Single-residue variants of a nanobody modelled against a bacterial DUF433 domain-containing protein

The starting design was a 114-residue nanobody (VHH), modelled against a mainly helical surface of a bacterial DUF433 domain-containing protein. All structures and binding effects were computed rather than measured. Numbering is sequential along each chain, not by an antibody scheme.

Target: MKLEDYFDFLSEDDIRIKGTRVGIETVLYDYIHRQRSPETIASTYPSLTLEQVYATILYYLHNKEAVSKYLSEWLEWGREVRKQQETDPSPLRQKLRKVKAEKTSQRRTA

Starting design: QVQLQESGGGLVQAGGSLRLSCAASGSSIKGLLAGWYRQAPGKQREFVAISANDAALYAGSVKGRFTISRDNAKNTVYLQMNSLEPEDTAVYYCNVLQSGAEYWGQGTQVTVSA

Computed backbone of the complex, before any changes:
């Protein structure tokens, strides 16, 4: 058994915790940027076990360059969506919201 | 299936060192998440360290003082504890995760005197 066995690698920009709809970016944003403890993260997301949270953090630490790129691209996409919402509520914003919603629906916990 | 036996606990003066061992039997621990937790009297069990392959995560209170390691040939997980303080006094438990199940040892007592 390996750390990779905790995840579903759906694409280069879509890695989810197996058995859930939660992407690794959800756990790692809370750990890295909000500085939440693994215990706090696990209690925040009912679909996650503490084990899955630790596995996600350990995967990040073992694959830091690749996972940091994954997170950076995810954060950049979020900034672009907010920028478009501020300047144009038109169909382009609706298109971006639809793309985000489709990714979130595939990644986020229920 | 996996059975765990901790050893290496004992009495040590503050500033001293101990190495705990967790011998696994019944299945190989290679590639599995393995960790250490501790419980002081009257307190909840708390996380100490966890590892897989070459990656490890430590509780803030032990980072820089404790090191988790393993020897796959001996099917054993270690916790090297340096610069021990009285606050490290607890029963230390190892655990291993396999196929969604959690396996725990029975614990080993570590007592750090002032």

In the binder's CDR1, Leu32 lay against target Met1, and Leu33 against target Tyr6, Ala55 and Leu58. In CDR2, Ile50 met target Tyr54 and Leu58, Ala52 met target Leu3, Ala55 met target Leu58 and His62, and Leu57 met target Tyr31, Tyr54 and Ile57. Framework Phe47 rested on target Tyr54, and CDR3 Leu97 on target Glu51. Each replacement was made in the binder and compared with the template, meaning the best design up to that point.

Variant 1. The replacement p.Leu33Gly removed a CDR1 side chain that contacted target Tyr6, Ala55 and Leu58. The prediction was a large regression from the template. The variant could not be placed reliably on the target, probably because glycine left a hydrophobic gap in the interface.

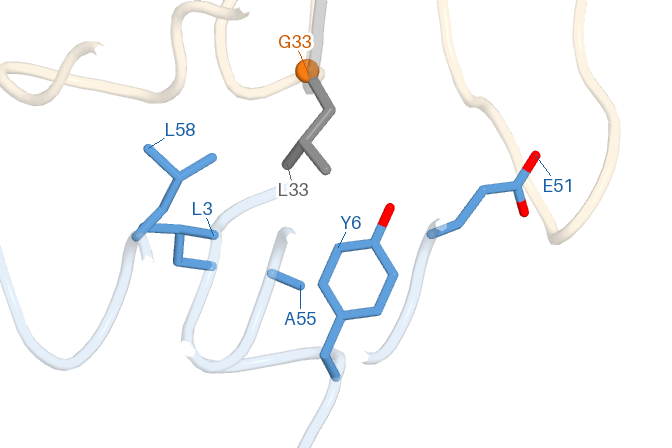
The p.Leu33Gly variant laid onto the template's pose near target Leu3, Tyr6, Glu51, Ala55 and Leu58, with the old side chain gray, the new one orange and target residues blue. In every panel, a dashed line is a polar contact in that particular model; the text follows the consensus of the predictions, so the two can differ.

Variant 2. In CDR2, p.Asp54Ile put a branched hydrocarbon in place of an aspartate that grazed target His62. It yielded a looser predicted binder, with no dependable docking arrangement. A polar side chain may suit this peripheral position beside a histidine.

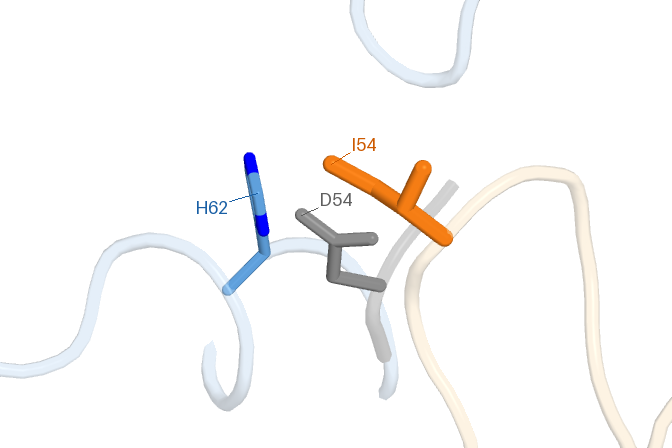
The p.Asp54Ile site with target His62.

Variant 3. In CDR3, p.Glu102Tyr introduced an aromatic ring where glutamate had made no consistent target contact. Modelling suggested much poorer binding, and the binder's position became uncertain. No lost contact explained this, although the ring may have been difficult to accommodate.

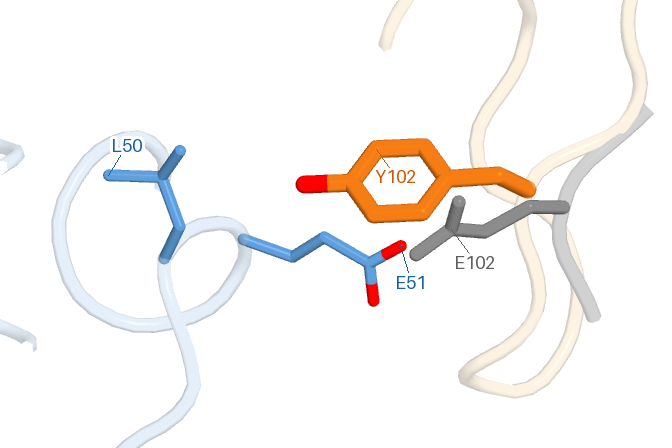
The p.Glu102Tyr variant laid onto the template's pose, with target Leu50 and Glu51.

Variant 4. The replacement p.Ala55Val enlarged a CDR2 side chain that lay against target Leu58 and His62. The predicted interaction benefited, and this variant became the template. Valine kept both contacts and also reached target Leu61, suggesting that its two additional methyl groups filled spare room along the helix.

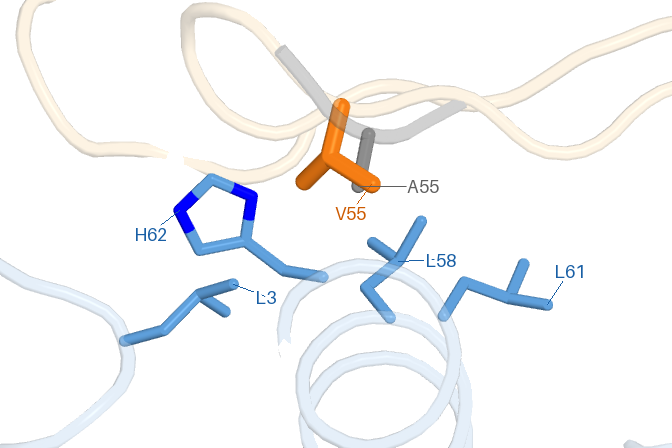
The p.Ala55Val site with target Leu3, Leu58, Leu61 and His62.

Variant 5. In CDR2, p.Leu57Asp placed a charge where leucine now contacted target Tyr54 and Leu61. This registered as a large predicted regression, and no reliable complex emerged. Stripping water from a carboxylate to bury it against these largely nonpolar side chains was probably too costly.

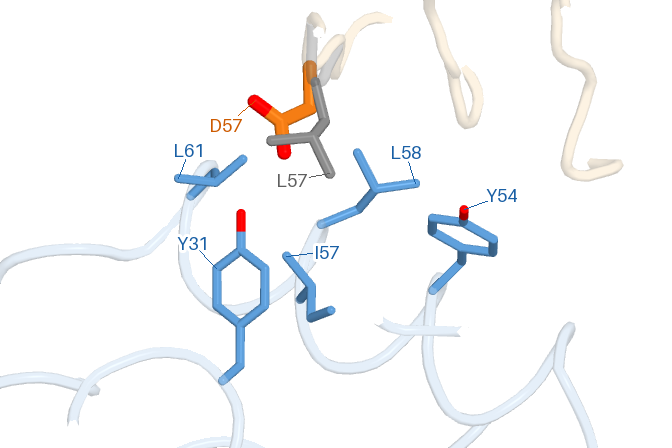
The p.Leu57Asp variant laid onto the template's pose, with target Tyr31, Tyr54, Ile57, Leu58 and Leu61.

Variant 6. The replacement p.Val55Phe further enlarged the binder residue that met target Leu58, Leu61 and His62. It produced a far looser predicted binder whose placement was unresolved. Given the gain from alanine to valine, the site appeared to have room for a small branched group but not a phenyl ring.

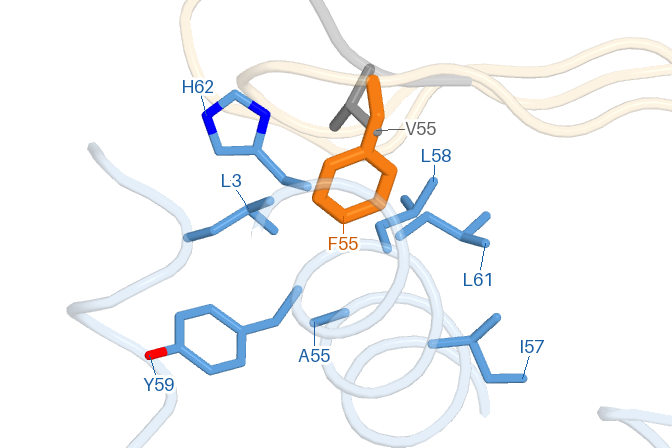
The p.Val55Phe variant laid onto the template's pose, with target Leu3, Ala55, Ile57, Leu58, Tyr59, Leu61 and His62.

Variant 7. In CDR2, p.Ser51Ala removed the hydroxyl from a serine in marginal contact with target Leu58. The calculation pointed to much poorer binding and gave no trustworthy pose. So light a contact could hardly explain the loss; the serine may instead have supported the shape of the loop.

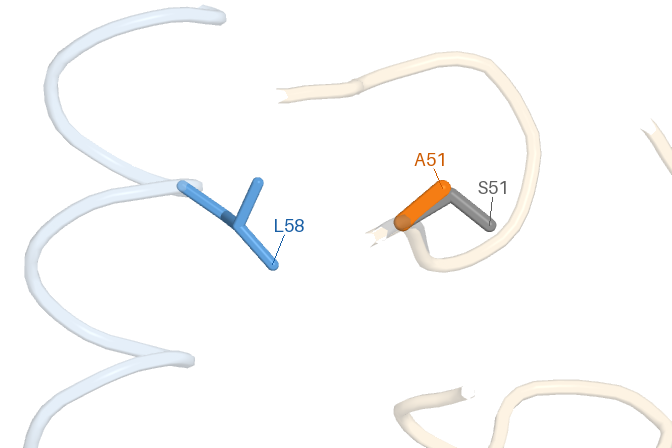
The p.Ser51Ala site with target Leu58.

Variant 8. In CDR3, p.Leu97Gly removed the side chain resting on target Glu51. The modelled interaction suffered severely, and docking became uncertain. Leucine can lie along the hydrocarbon portion of a glutamate, and glycine probably both lost that cover and made the loop more flexible.

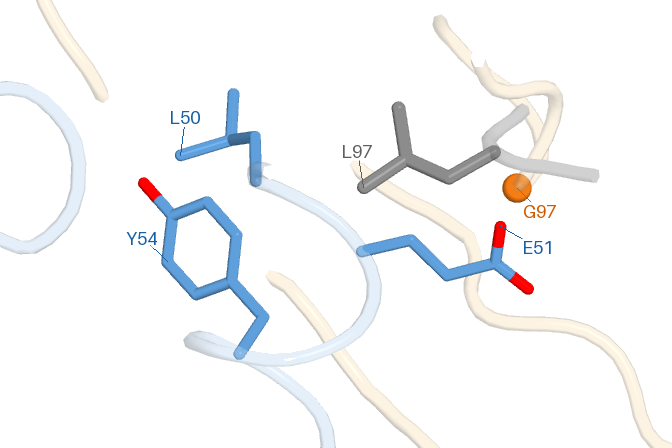
The p.Leu97Gly variant laid onto the template's pose, with target Leu50, Glu51 and Tyr54.

Variant 9. The replacement p.Gly100Leu added a side chain to a CDR3 residue whose backbone hydrogen-bonded to target Glu51. The computed result fell far below the template, without a well-defined binding position. The bond may have required a close approach or a backbone conformation that glycine allows most readily.

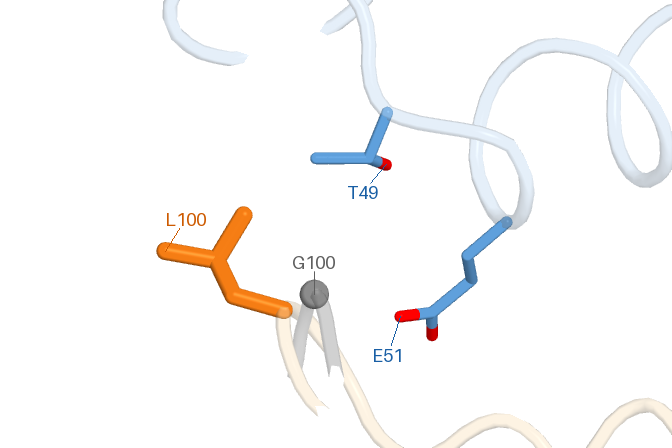
The p.Gly100Leu variant laid onto the template's pose, with target Thr49 and Glu51.

Variant 10. In CDR2, p.Ile50Val shortened by one carbon a side chain lying against target Tyr54. It gave a looser predicted binder. Valine still met Tyr54, but binder Val55 lost target Leu61, and binder Ser99 lost a backbone hydrogen bond to target Glu51. The smaller residue may have altered the seating of the whole nanobody.

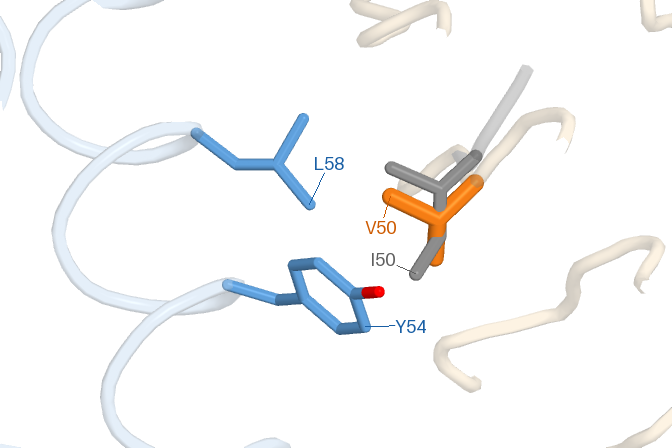
The p.Ile50Val site with target Tyr54 and Leu58.

Variant 11. The replacement p.Leu97Ala reduced to a methyl group the CDR3 side chain that contacted target Glu51. Modelling indicated much poorer binding and could not position the binder with confidence. Because alanine, like glycine, fared badly, the loss of leucine's bulk was a likelier cause than flexibility alone.

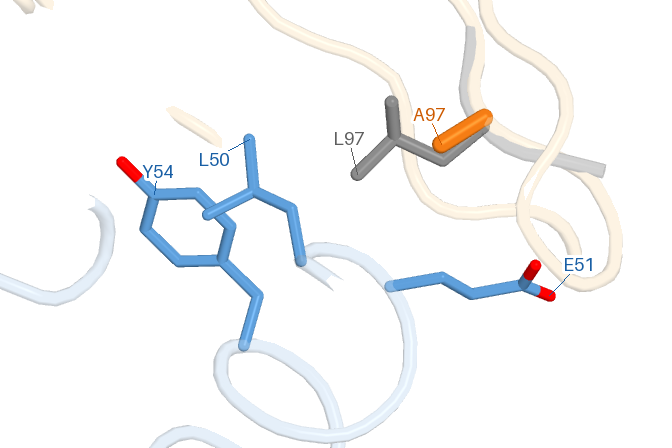
The p.Leu97Ala variant laid onto the template's pose, with target Leu50, Glu51 and Tyr54.

Variant 12. In CDR2, p.Ser51Leu put a larger, hydrophobic residue in place of the serine that brushed target Leu58. The predicted interaction suffered greatly, and no dependable arrangement was found. As with alanine, the hydroxyl was gone, which was consistent with a structural role for serine.

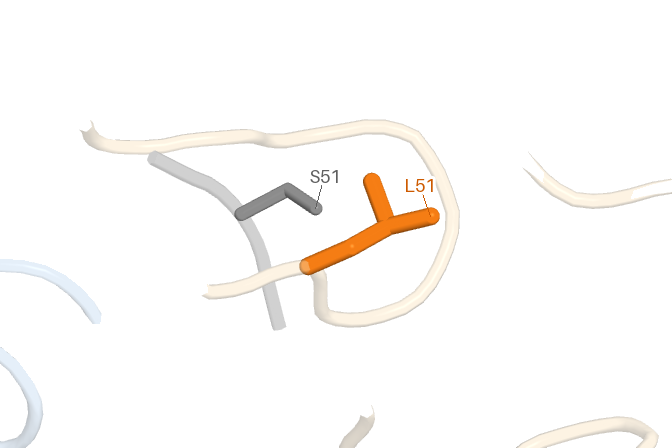
The p.Ser51Leu site, with no target residue near enough to be drawn.

Variant 13. In CDR3, p.Glu102Gln neutralized a glutamate that, in this template, lightly touched target Leu50. The prediction was an improvement, and the variant became the template. Glutamine kept the same faint contact, so new packing did not explain the gain. Removing a negative charge near target Glu51 may have eased repulsion, while retaining a slender, flexible shape that the equally neutral tyrosine lacked.

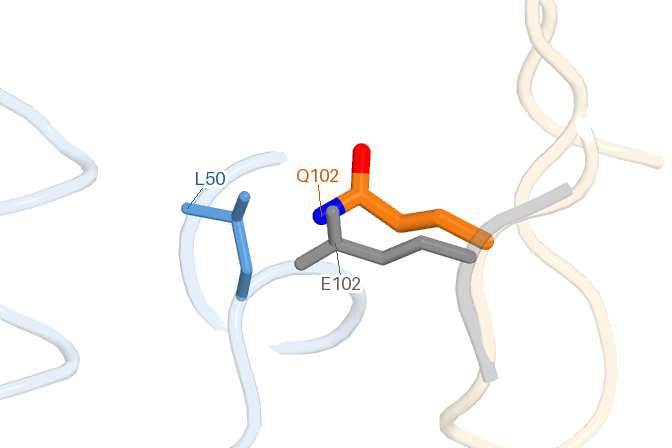
The p.Glu102Gln site with target Leu50.

Variant 14. The replacement p.Ser51Arg introduced a long, positively charged side chain at the CDR2 position that skimmed target Leu58. It yielded a far looser predicted binder. Arginine still grazed Leu58, and binder Leu97 gained a contact with target Tyr54, so the contacts did not account for the decline. Together with alanine and leucine, this suggested that the loop needed serine's small size and hydroxyl in combination.

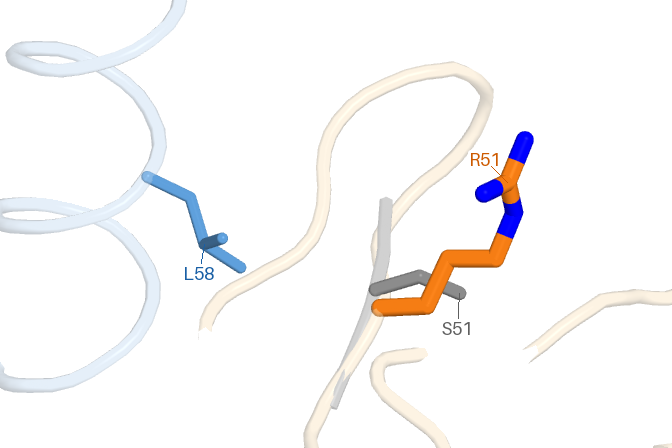
The p.Ser51Arg site with target Leu58.

Variant 15. In CDR1, p.Leu33Val shortened a leucine that now contacted target Tyr54 and Ala55. The calculation suggested much poorer binding, with the binder's placement left in doubt. Valine preserved hydrophobicity but, like glycine, probably lacked the reach to fill this site.

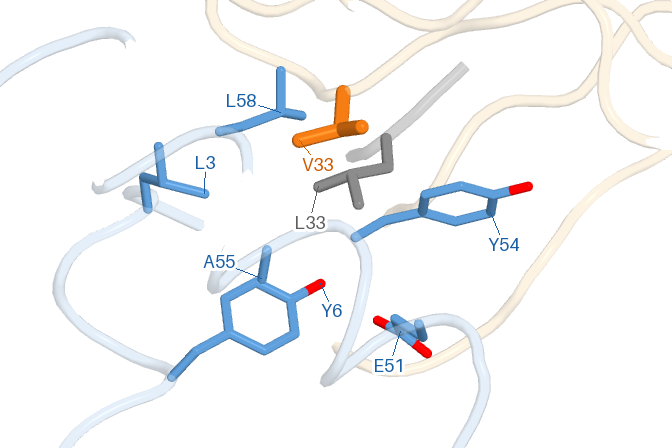
The p.Leu33Val site with target Leu3, Tyr6, Glu51, Tyr54, Ala55 and Leu58.

Variant 16. In CDR2, p.Asn53Asp added a negative charge at a position with no persistent target contact. The modelled interaction benefited, and this variant became the template. Aspartate made no persistent contact either, so any effect was presumably indirect, through loop conformation or longer-range electrostatics.

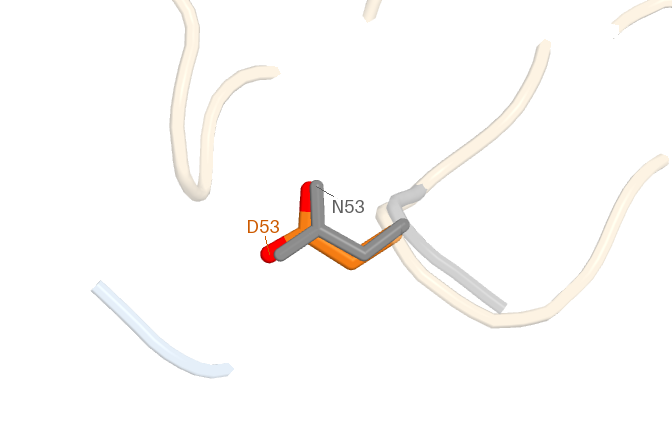
The p.Asn53Asp site, with no target residue near enough to be drawn.

Variant 17. In CDR2, p.Ala56Gly removed the methyl group of a residue bordering target Leu58 and Leu61. The outcome was a large predicted regression from the template. Both light contacts remained, but binder Leu33 lost its contact with target Leu58. A more flexible backbone between binder Val55 and Leu57 may have unsettled the neighboring packing.

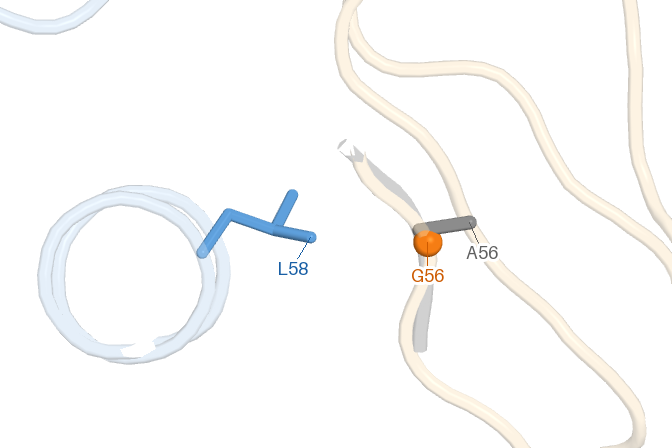
The p.Ala56Gly site with target Leu58.

Variant 18. In CDR3, p.Gly100Pro placed a rigid ring at the residue whose backbone hydrogen-bonded to target Glu51. It produced a far looser predicted binder, and proline held no stable target contact. Proline has no backbone NH to donate, but leucine has one and also fared badly, so glycine's compactness or conformational freedom probably mattered as well.

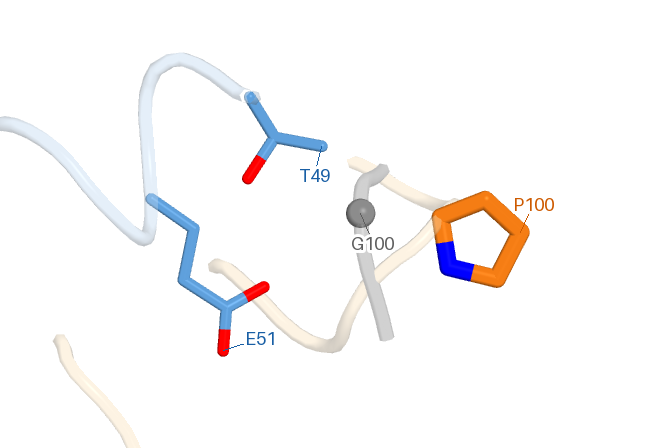
The p.Gly100Pro site with target Thr49 and Glu51.

The best design overall was variant 16, which carried p.Asn53Asp, p.Ala55Val and p.Glu102Gln. It was predicted to bind far better than the starting design, although confidence in its modelled interface was only moderate.

Final design: QVQLQESGGGLVQAGGSLRLSCAASGSSIKGLLAGWYRQAPGKQREFVAISADDVALYAGSVKGRFTISRDNAKNTVYLQMNSLEPEDTAVYYCNVLQSGAQYWGQGTQVTVSA

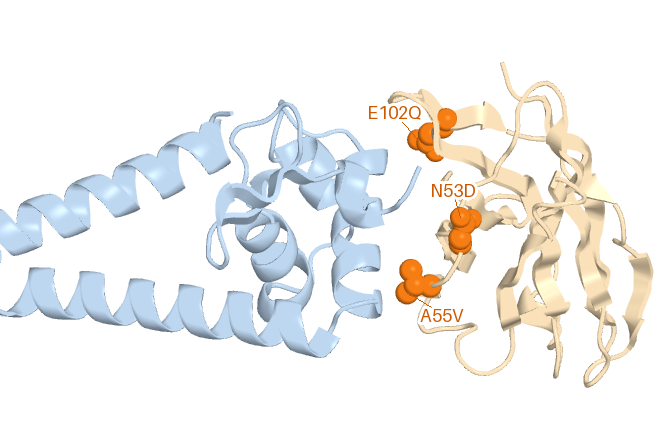
The whole final complex, with the target pale blue, the binder pale orange and side chains that differ from the start shown as orange spheres.

The predictions favored hydrophobic side chains closely fitted to the target's helical face from Glu51 to His62. Binder Leu33 spanned target Glu51, Tyr54, Ala55 and Leu58, and binder Ile50 and Leu57 met target Tyr54, with Leu57 also reaching target Leu61. Shortening binder residue 33 or 50, or making residue 57 acidic, was disfavored. Against target Leu58, Leu61 and His62, valine at binder position 55 was preferred to both alanine and phenylalanine. Binder Phe47 and a hydrogen bond from binder Tyr37 also engaged target Tyr54, and binder Ala52 met target Leu3, but these positions were not varied.

At target Glu51, the predictions favored the bulk of binder Leu97 and backbone hydrogen bonds from binder Ser99 and Gly100, with glycine kept at position 100. At the binder's margins, they favored Ser51, Asp53, Asp54, Ala56 and Gln102, despite little or no direct contact. The changes to avoid were trimming the hydrophobic contacts, burying a charge among them, adding bulk at tight sites, and replacing the small residues that appeared to shape the loops.